A single leucine on one of the target's helices meets the strand and both helices of the starting minibinder. The target is an acetyltransferase family protein from Bacillaceae, or possibly one domain of it, and the binder pairs with one of its β-strands while resting against the neighbouring helical surface. Nothing here is measured: every structure and every effect on binding is computed.

Target sequence: MSTYVKNDFTISSNKNYLDVELIYNYLHDEAYWSKGIPLRLVEKSIQHSICFGVFAGDPKKEKSKQVGFGRIITDSSTFAYLADVFILNEFRGLGLGKLLVQTMINCPSIREVRRILLATKDAHGLYKQYDFQAVKDKNLFMEITEGYL

Starting binder: QDDDDDDEDEVEIRFNIDELRKGFKERIKERGIEVPAGYDLDAPEFFVLDPDELLNAFFREFVQEQIEEQQQQ

Modelled complex:
């Protein structure tokens, strides 16, 4: 389905390029970690985070298509949490996930944090390539959880 | 929704997957790095292969150089 510039992609942190409807549909319907999330919470999470879009082509051109997303929750000094990282299925196998993760963890805004955390059910191989490892003592983290109702 | 023209600290990285693969292959050759048996730098799955620690570290270094080159200015 490549239309113009074959295999050209852009990763951008400019929130004005984000296709919020695409992000919402993926998080609401496809992602195991956020199924059922309301649109207003997706919008709020984007507002309060550093966000990255992955685009086929140039997002400044209105013909580009968003094909991936990633989000960082951080105080820019001590802690960062990577959330909602995805590449659309039809664009997997090209290395975009690796490029996205590398771009995110080297983001200037989190250069000084001492801990970058994420949760994944099935992408351990990807993140291990970028020095992530399982938490040594799983009892260090406690949680209160709720589902989306 | 109120972004007030805040462009500072923007990250924008452009890459072409075919050019990235070609550049990485050239860098591997320049450094004399031995490609492990069973790896094919031309295979589509190269970017998603199980990590060989040396190749993976070198790929990250190469990609980081491309990112930093674009962020100069």
């Amino acid at each position: 389905m490549s239309t113009y510039v074959k295999n050209d992609f852009t990763i951008s942190s400019n929130k004005n390029y984000l296709d919020v409807e695409l992000i919402y549909n993926y998080l609401h319907d496809e992602a195991y970690w956020s199924k059922g999330i309301p649109l207003r919470l997706v919008e709020k999470s984007i507002q309060h985070s550093i966000c990255f879009g992955v685009f086929a082509g140039d997002p400044k051109k209105e013909k580009s298509k968003q094909v991936g997303f990633g989000r960082i929750i951080t105080d820019s000094s001590t802690f960062a949490y990577l959330a909602d990282v995805f590449i659309l299925n039809e664009f997997r196998g090209l290395g975009l996930g690796k490029l996205l993760v590398q771009t995110m963890i080297n983001c200037p805004s989190i250069r000084e944090v001492r801990r970058i955390l994420l949760a994944t059910k099935d992408a351990h191989g990807l993140y291990k390539q970028y020095d992530f490892q399982a938490v040594k003592d799983k009892n260090l983290f406690m949680e209160i959880t709720e589902g989306y109702l | 929704q109120d972004d007030d023209d805040d462009d500072e600290d923007e990250v924008e990285i452009r890459f072409n997957i075919d050019e990235l693969r070609k550049g990485f292959k050239e860098r591997i050759k320049e450094r004399g790095i031995e490609v492990p048996a069973g790896y094919d730098l031309d295979a589509p799955e190269f970017f998603v292969l199980d990590p060989d620690e040396l190749l993976n570290a070198f790929f990250r270094e190469f990609v980081q150089e491309q990112i930093e080159e674009q962020q100069q200015q």

The leucine in question is target Leu99. Each step introduces mutations into the template, the best binder so far, and is judged against it.

## Step 1: I17L+E45N+V48A

I17L+E45N+V48A is predicted to stabilize the complex. At the start of the binder's first helix, Leu17 keeps the backbone hydrogen bond to target Asn7 and reaches target Leu94 as well as Phe9, a hydrophobic patch suited to leucine. In the binder's loop, Asn45 grazes target Gly93, Ala48 stays against it, and the backbones of Phe47 and Leu49 gain hydrogen bonds to target Lys98. Either region could be responsible, and all three mutations enter the template.

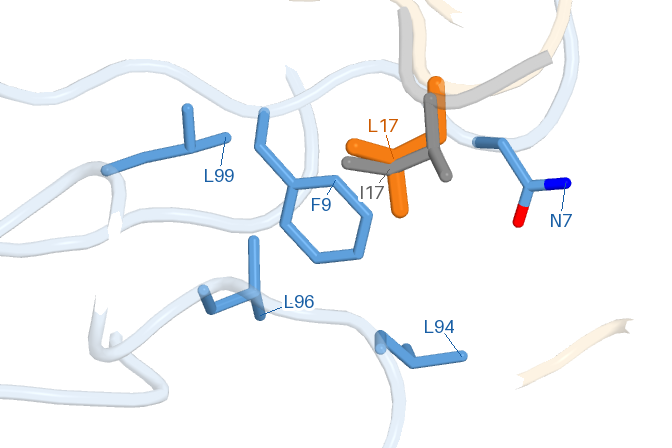
I17L near target Asn7, Phe9, Leu94 and Leu99, with the old side chain gray, the new one orange and target residues blue. Here and below, any dashes link polar atoms that lie close in one sampled model; the description keeps to bonds found in a majority of the models.

## Step 2: F59Q+V63Q+I67A

Introduced into the binder, F59Q+V63Q+I67A gives a much lower predicted affinity. These second-helix positions all lose touch with the target: Val63 had rested on target Leu99 and Gln102, with Phe59 and Ile67 making lighter contacts. The loop's bonds to target Lys98 also vanish. Polar or shortened side chains probably cannot sustain this hydrophobic face, and the template stands.

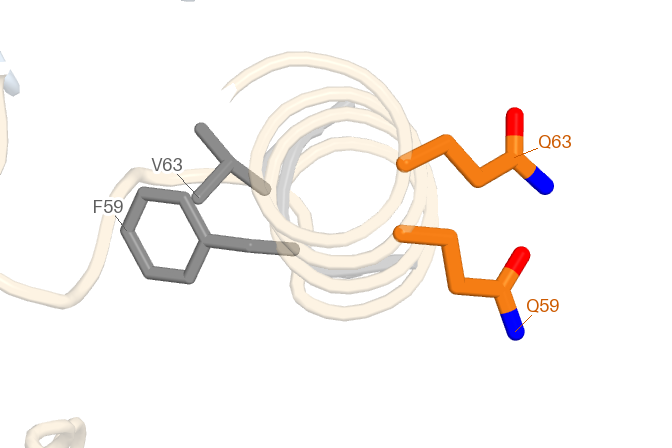
V63Q and F59Q, with the old binder superimposed on the new pose.

## Step 3: D9N+V11I+R60K

The D9N+V11I+R60K form is expected to grip the target about as tightly as the template. Ile11 adds target Cys107 to the contact with Phe52, while Asn9 gives up only faint contacts. Binder Lys60 reproduces the arginine's interactions, including a salt bridge to target Asp131. These conservative mutations are not retained.

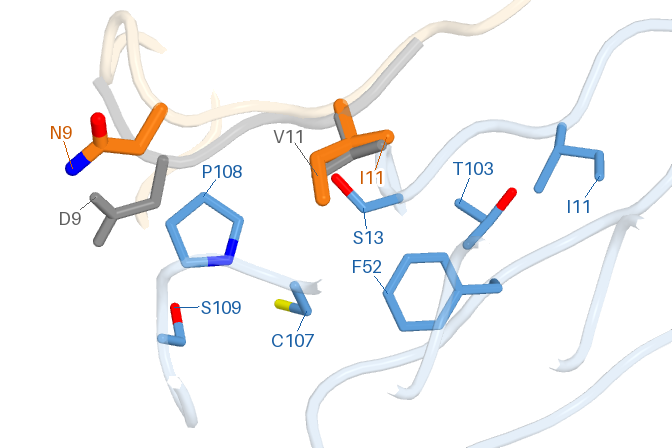
V11I and D9N near target Ser13, Phe52, Cys107 and Ser109.

## Step 4: V11F+L17I+R60Y

V11F+L17I+R60Y appears to compromise binding in the model. Phe11 reaches target Thr103 but loses a hydrogen bond to Ser13, and Ile17 falls short of target Leu94. Tyr60 exchanges the bonds to target Gln129 and Asp131 for one to Asn106. Any of these losses may matter, and the template is kept.

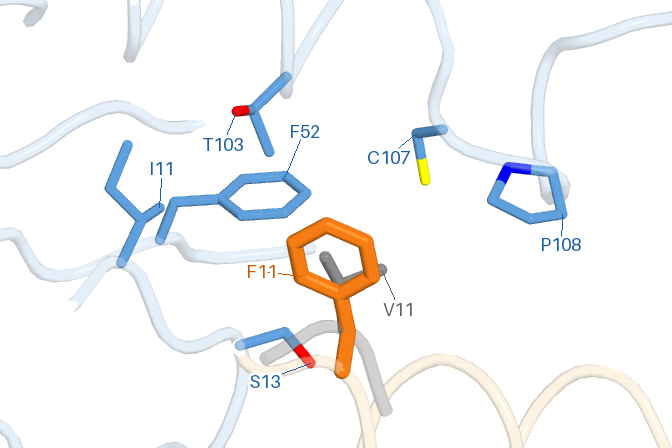
V11F near target Ser13, Phe52 and Thr103.

## Step 5: D9Y+E12Y+P51K

The D9Y+E12Y+P51K variant is predicted to bind about as well as the template. On the binder's strand, Tyr12 replaces a salt bridge to target Lys60 with packing there and a hydrogen bond to target Asp58. Tyr9 settles against target Ser109, whereas Lys51 makes no lasting contact and the loop loosens. Gains and losses may cancel, and nothing is carried forward.

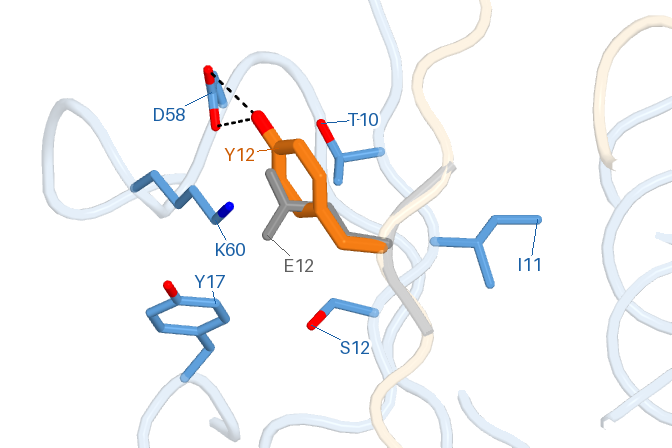
E12Y near target Thr10, Asp58 and Lys60.

## Step 6: V11Y+F47Y+F59H

V11Y+F47Y+F59H strongly destabilizes the modelled complex. Tyr11 leaves target Phe52 for Cys107 and Pro108, the loop carrying Tyr47 loses its backbone bonds to target Lys98, and His59 has no stable partner. As in step 2, a more polar residue at binder position 59 accompanies a large loss, though again not alone. The template is unchanged.

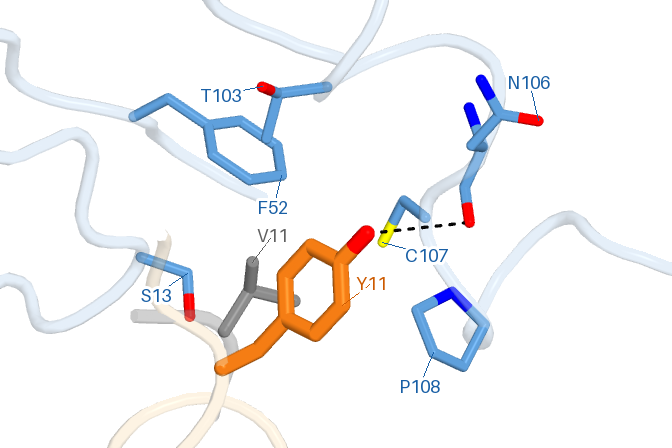
V11Y near target Phe52, Cys107 and Pro108.

## Step 7: D3S+L41I

With D3S+L41I, the computed affinity improves. Neither position contacts the target consistently, before or after, and binder Asn56 even loses its hydrogen bond to the backbone of target Gln129. The contacts do not explain the gain. Both mutations join the template.

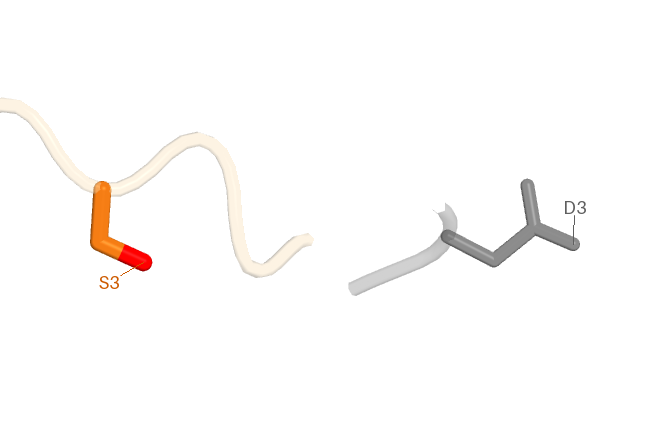
D3S, with the old binder superimposed on the new pose.

## Step 8: R27F+D50L+Q71L

The R27F+D50L+Q71L form is predicted to hold the target less tightly. Binder positions 27 and 71 stay clear of the target, but Leu50 gives up the aspartate's contact with target Gln129 and only brushes Lys98. A hydrocarbon side chain seems a poor match for these polar partners. The variant is set aside.

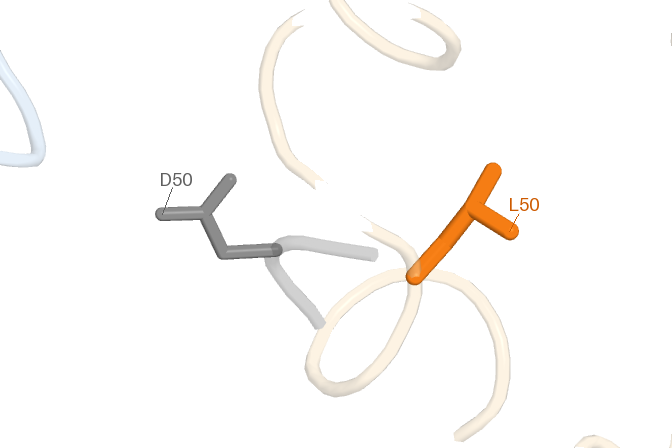
D50L, with the old binder superimposed on the new pose.

## Step 9: E10V+N56Q+Q71L

E10V+N56Q+Q71L appears to boost computed binding. Val10 still lies against target Asn14, without the glutamate's hydrogen bond. The longer Gln56 sits more firmly on target Gln129, and Leu71 skims target Asn106. The unmutated binder Asp50 now forms a salt bridge with target Lys98 and a hydrogen bond to Gln129, plausibly contributing to the gain. This variant becomes the template.

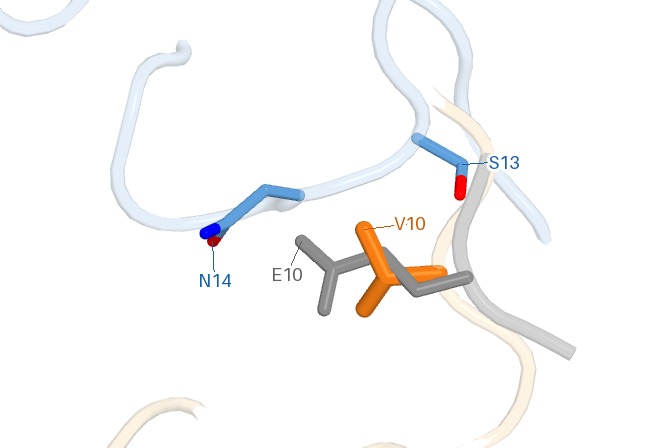
E10V beside target Ser13 and Asn14.

## Step 10: E12D+D18H+F47Y

The E12D+D18H+F47Y variant binds less well in the prediction. The shorter Asp12 loses the salt bridge to target Lys60, while His18 preserves the hydrogen bond to target Asn7. Tyr47 adds contacts with target Gly95, Lys98 and Leu99, so broader contact does not ensure a better design. None of the three is adopted.

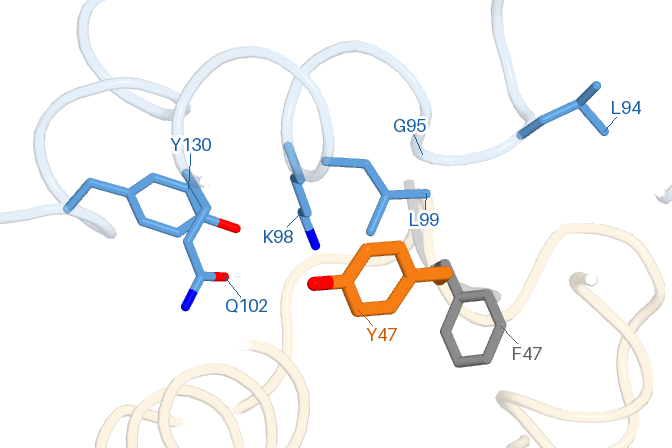
F47Y near target Gly95, Lys98 and Leu99.

## Step 11: F15W+N16E+L17N

F15W+N16E+L17N is computed to destabilize the complex severely. Trp15 retains the phenylalanine's contacts, but Glu16 sacrifices hydrogen bonds to target Lys6 and Asp8 and puts a negative charge beside that aspartate. Asn17 abandons target Phe9 and Leu94. Repulsion and lost hydrophobic contact are both likely causes, and the template stays.

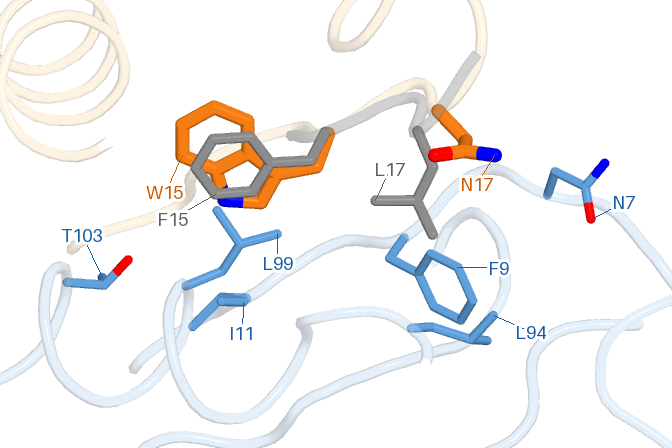
F15W and L17N near target Phe9, Ile11, Leu94 and Leu99.

## Step 12: E12N+R60L

Introducing E12N+R60L leaves the predicted affinity roughly conserved. Asn12 trades the salt bridge to target Lys60 for a hydrogen bond to target Ser12. Leu60 loses the bond to target Gln129, yet keeps its backbone bond to Gln102 and lies against both Gln102 and Tyr130. Neither binder charge seems essential, which suggests that the lost salt bridge alone does not explain step 10. The template is retained.

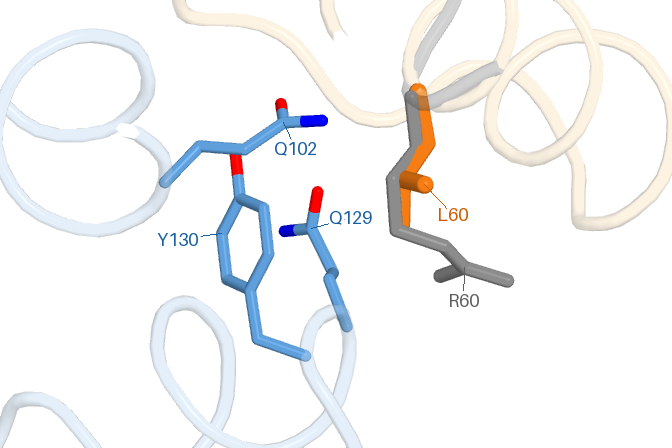
R60L near target Gln102, Gln129 and Tyr130.

## Step 13: V11I+D50E+Q56N

The V11I+D50E+Q56N form has a weaker predicted grip. Ile11 again reaches target Cys107, and Asn56 bonds to the backbone of target Gln129. Glu50, despite keeping the charge, loses the aspartate's bonds to target Lys98 and Gln129. Since V11I was tolerated in step 3, suspicion falls on the other two mutations. The template does not change.

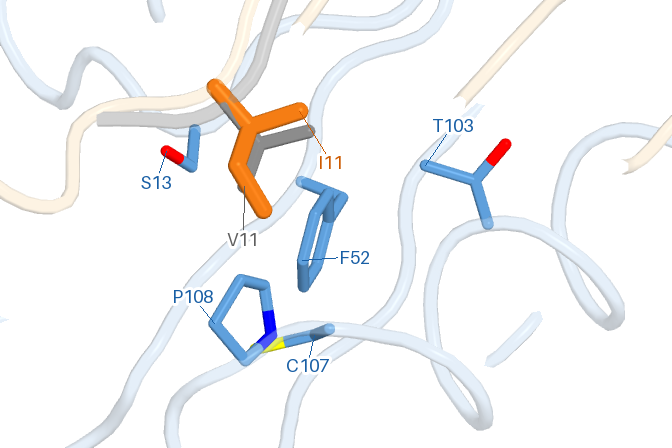
V11I near target Ser13, Phe52 and Cys107.

## Step 14: V10W+R60M+V63L

V10W+R60M+V63L appears to impair modelled binding greatly. Trp10 finds nothing beyond target Asn14. Met60 keeps only target Tyr130 and Leu63 only target Leu99, so both let go of target Gln102. Because leucine was tolerated at binder position 60, this disengagement is a likelier cause than the missing charge. The variant is dropped.

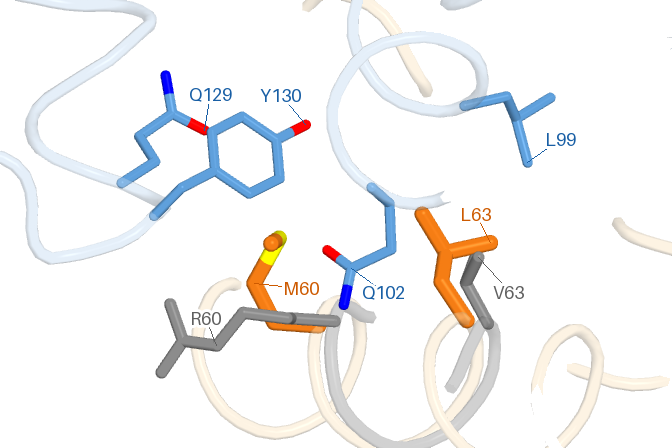
R60M and V63L near target Leu99, Gln102 and Tyr130.

## Step 15: A48K+Q64S

The A48K+Q64S variant is expected to bind far worse. Lys48 still meets target Gly93, while the short Ser64 keeps the hydrogen bond to target Gln102 but loses that to Asn106. A lysine near target Lys98 may also be unfavorable, but these modest contact changes hardly account for so large a loss. The template remains.

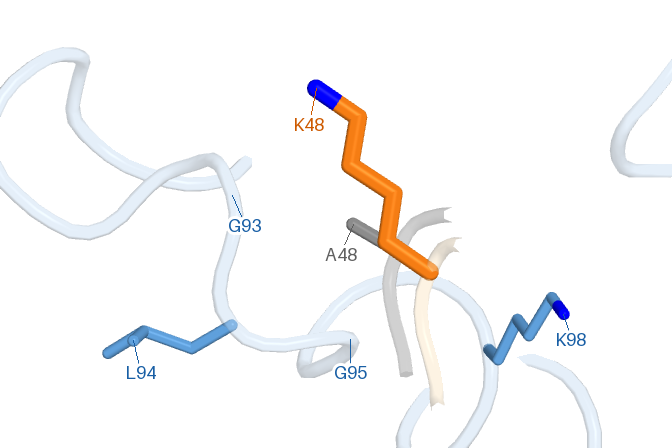
A48K near target Gly93, Leu94, Gly95 and Lys98.

## Step 16: D4Y+A48W+L49T

D4Y+A48W+L49T markedly destabilizes the predicted complex. Tyr4 stays away from the target, and Thr49 preserves the backbone bond to target Lys98. Trp48 spreads over target Gly93, Leu94 and Gly95, but binder Asp50 loses its salt bridge to that lysine. Bulk at position 48 may shift the binder's loop, and the mutations are discarded.

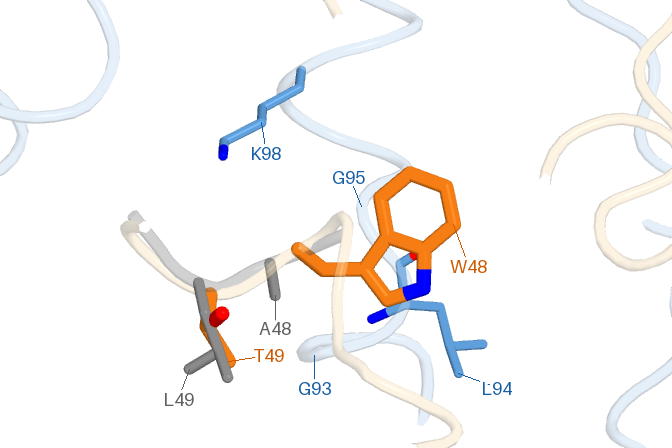
A48W and L49T near target Gly93, Leu94, Gly95 and Lys98.

## Step 17: F59Q+Q64R+L71Q

F59Q+Q64R+L71Q gives a sharply reduced computed affinity. Gln59 touches target Leu99, and Gln71 gains a hydrogen bond to target Arg111. However, Arg64 keeps target Asn106 while losing Gln102, binder Leu20 leaves target Leu99, and the salt bridge from binder Asp50 breaks. Phe59, despite its light target contact, may help to hold the binder's face in shape. The template is kept.

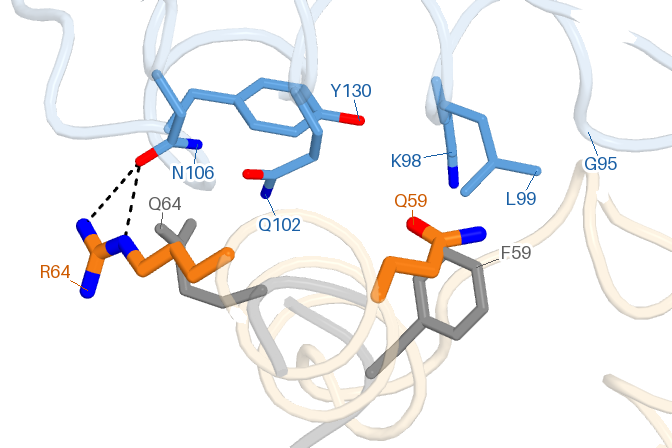
F59Q and Q64R near target Lys98, Leu99, Gln102 and Asn106, with the old binder superimposed on the new pose.

## Step 18: F15Y+A48L+L49K

The F15Y+A48L+L49K form is predicted to grip far less tightly. Tyr15 adds a hydrogen bond to target Thr103, but brings a hydroxyl into largely hydrophobic surroundings. Leu48 extends to target Gly95, and Lys49 loses the backbone bond to target Lys98. This again hints that the loop resists a larger residue at position 48, and the variant is not adopted.

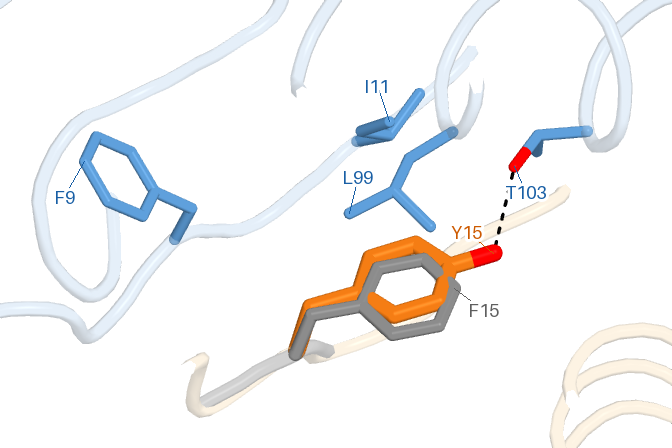
F15Y near target Phe9, Ile11, Leu99 and Thr103.

## What the target asks of a binder

The best design is the template from step 9, carrying D3S+E10V+I17L+L41I+E45N+V48A+N56Q+Q71L. It is predicted to bind far better than the starting design, with a confidently modelled interface.

Final binder: QDSDDDDEDVVEIRFNLDELRKGFKERIKERGIEVPAGYDIDAPNFFALDPDELLQAFFREFVQEQIEEQLQQ

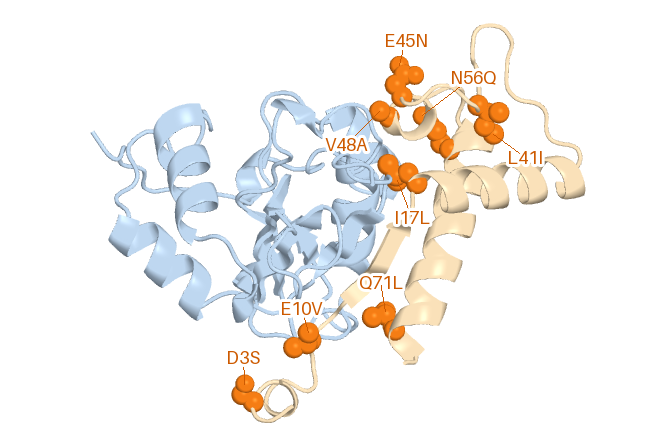
The final complex, with the target pale blue, the binder pale orange and side chains that differ from the start as orange spheres.

Because mutations were always combined, preferences at single positions remain inferences. The predictions favor backbone pairing of binder residues 11, 13, 15 and 17 with target Ser13, Ile11, Phe9 and Asn7. Along this stretch they favor a compact aliphatic residue at 11 against target Phe52, phenylalanine at 15 against target Ile11 and Leu99, a neutral hydrogen-bonding residue at 16 beside target Asp8, and leucine at 17 against target Phe9 and Leu94.

In the binder's loop, they favor alanine at 48 against target Gly93, backbone bonds from 47 and 49 to target Lys98, and aspartate at 50 linking target Lys98 and Gln129. In the second helix, they favor Gln56 against target Gln129, a retained Phe59, Val63 against target Leu99 and Gln102, and Gln64 bonding to target Gln102 and Asn106. Binder position 60 accepts arginine, lysine or leucine, and position 12 need not be charged.

The predictions argue against aromatic residues at binder position 11, an acid at 16, bulk at 48, and polar replacements at 15, 17, 59 or 63. They give little reason to add contacts with larger side chains when this disturbs the existing hold on target Lys98, Leu99 and Gln102.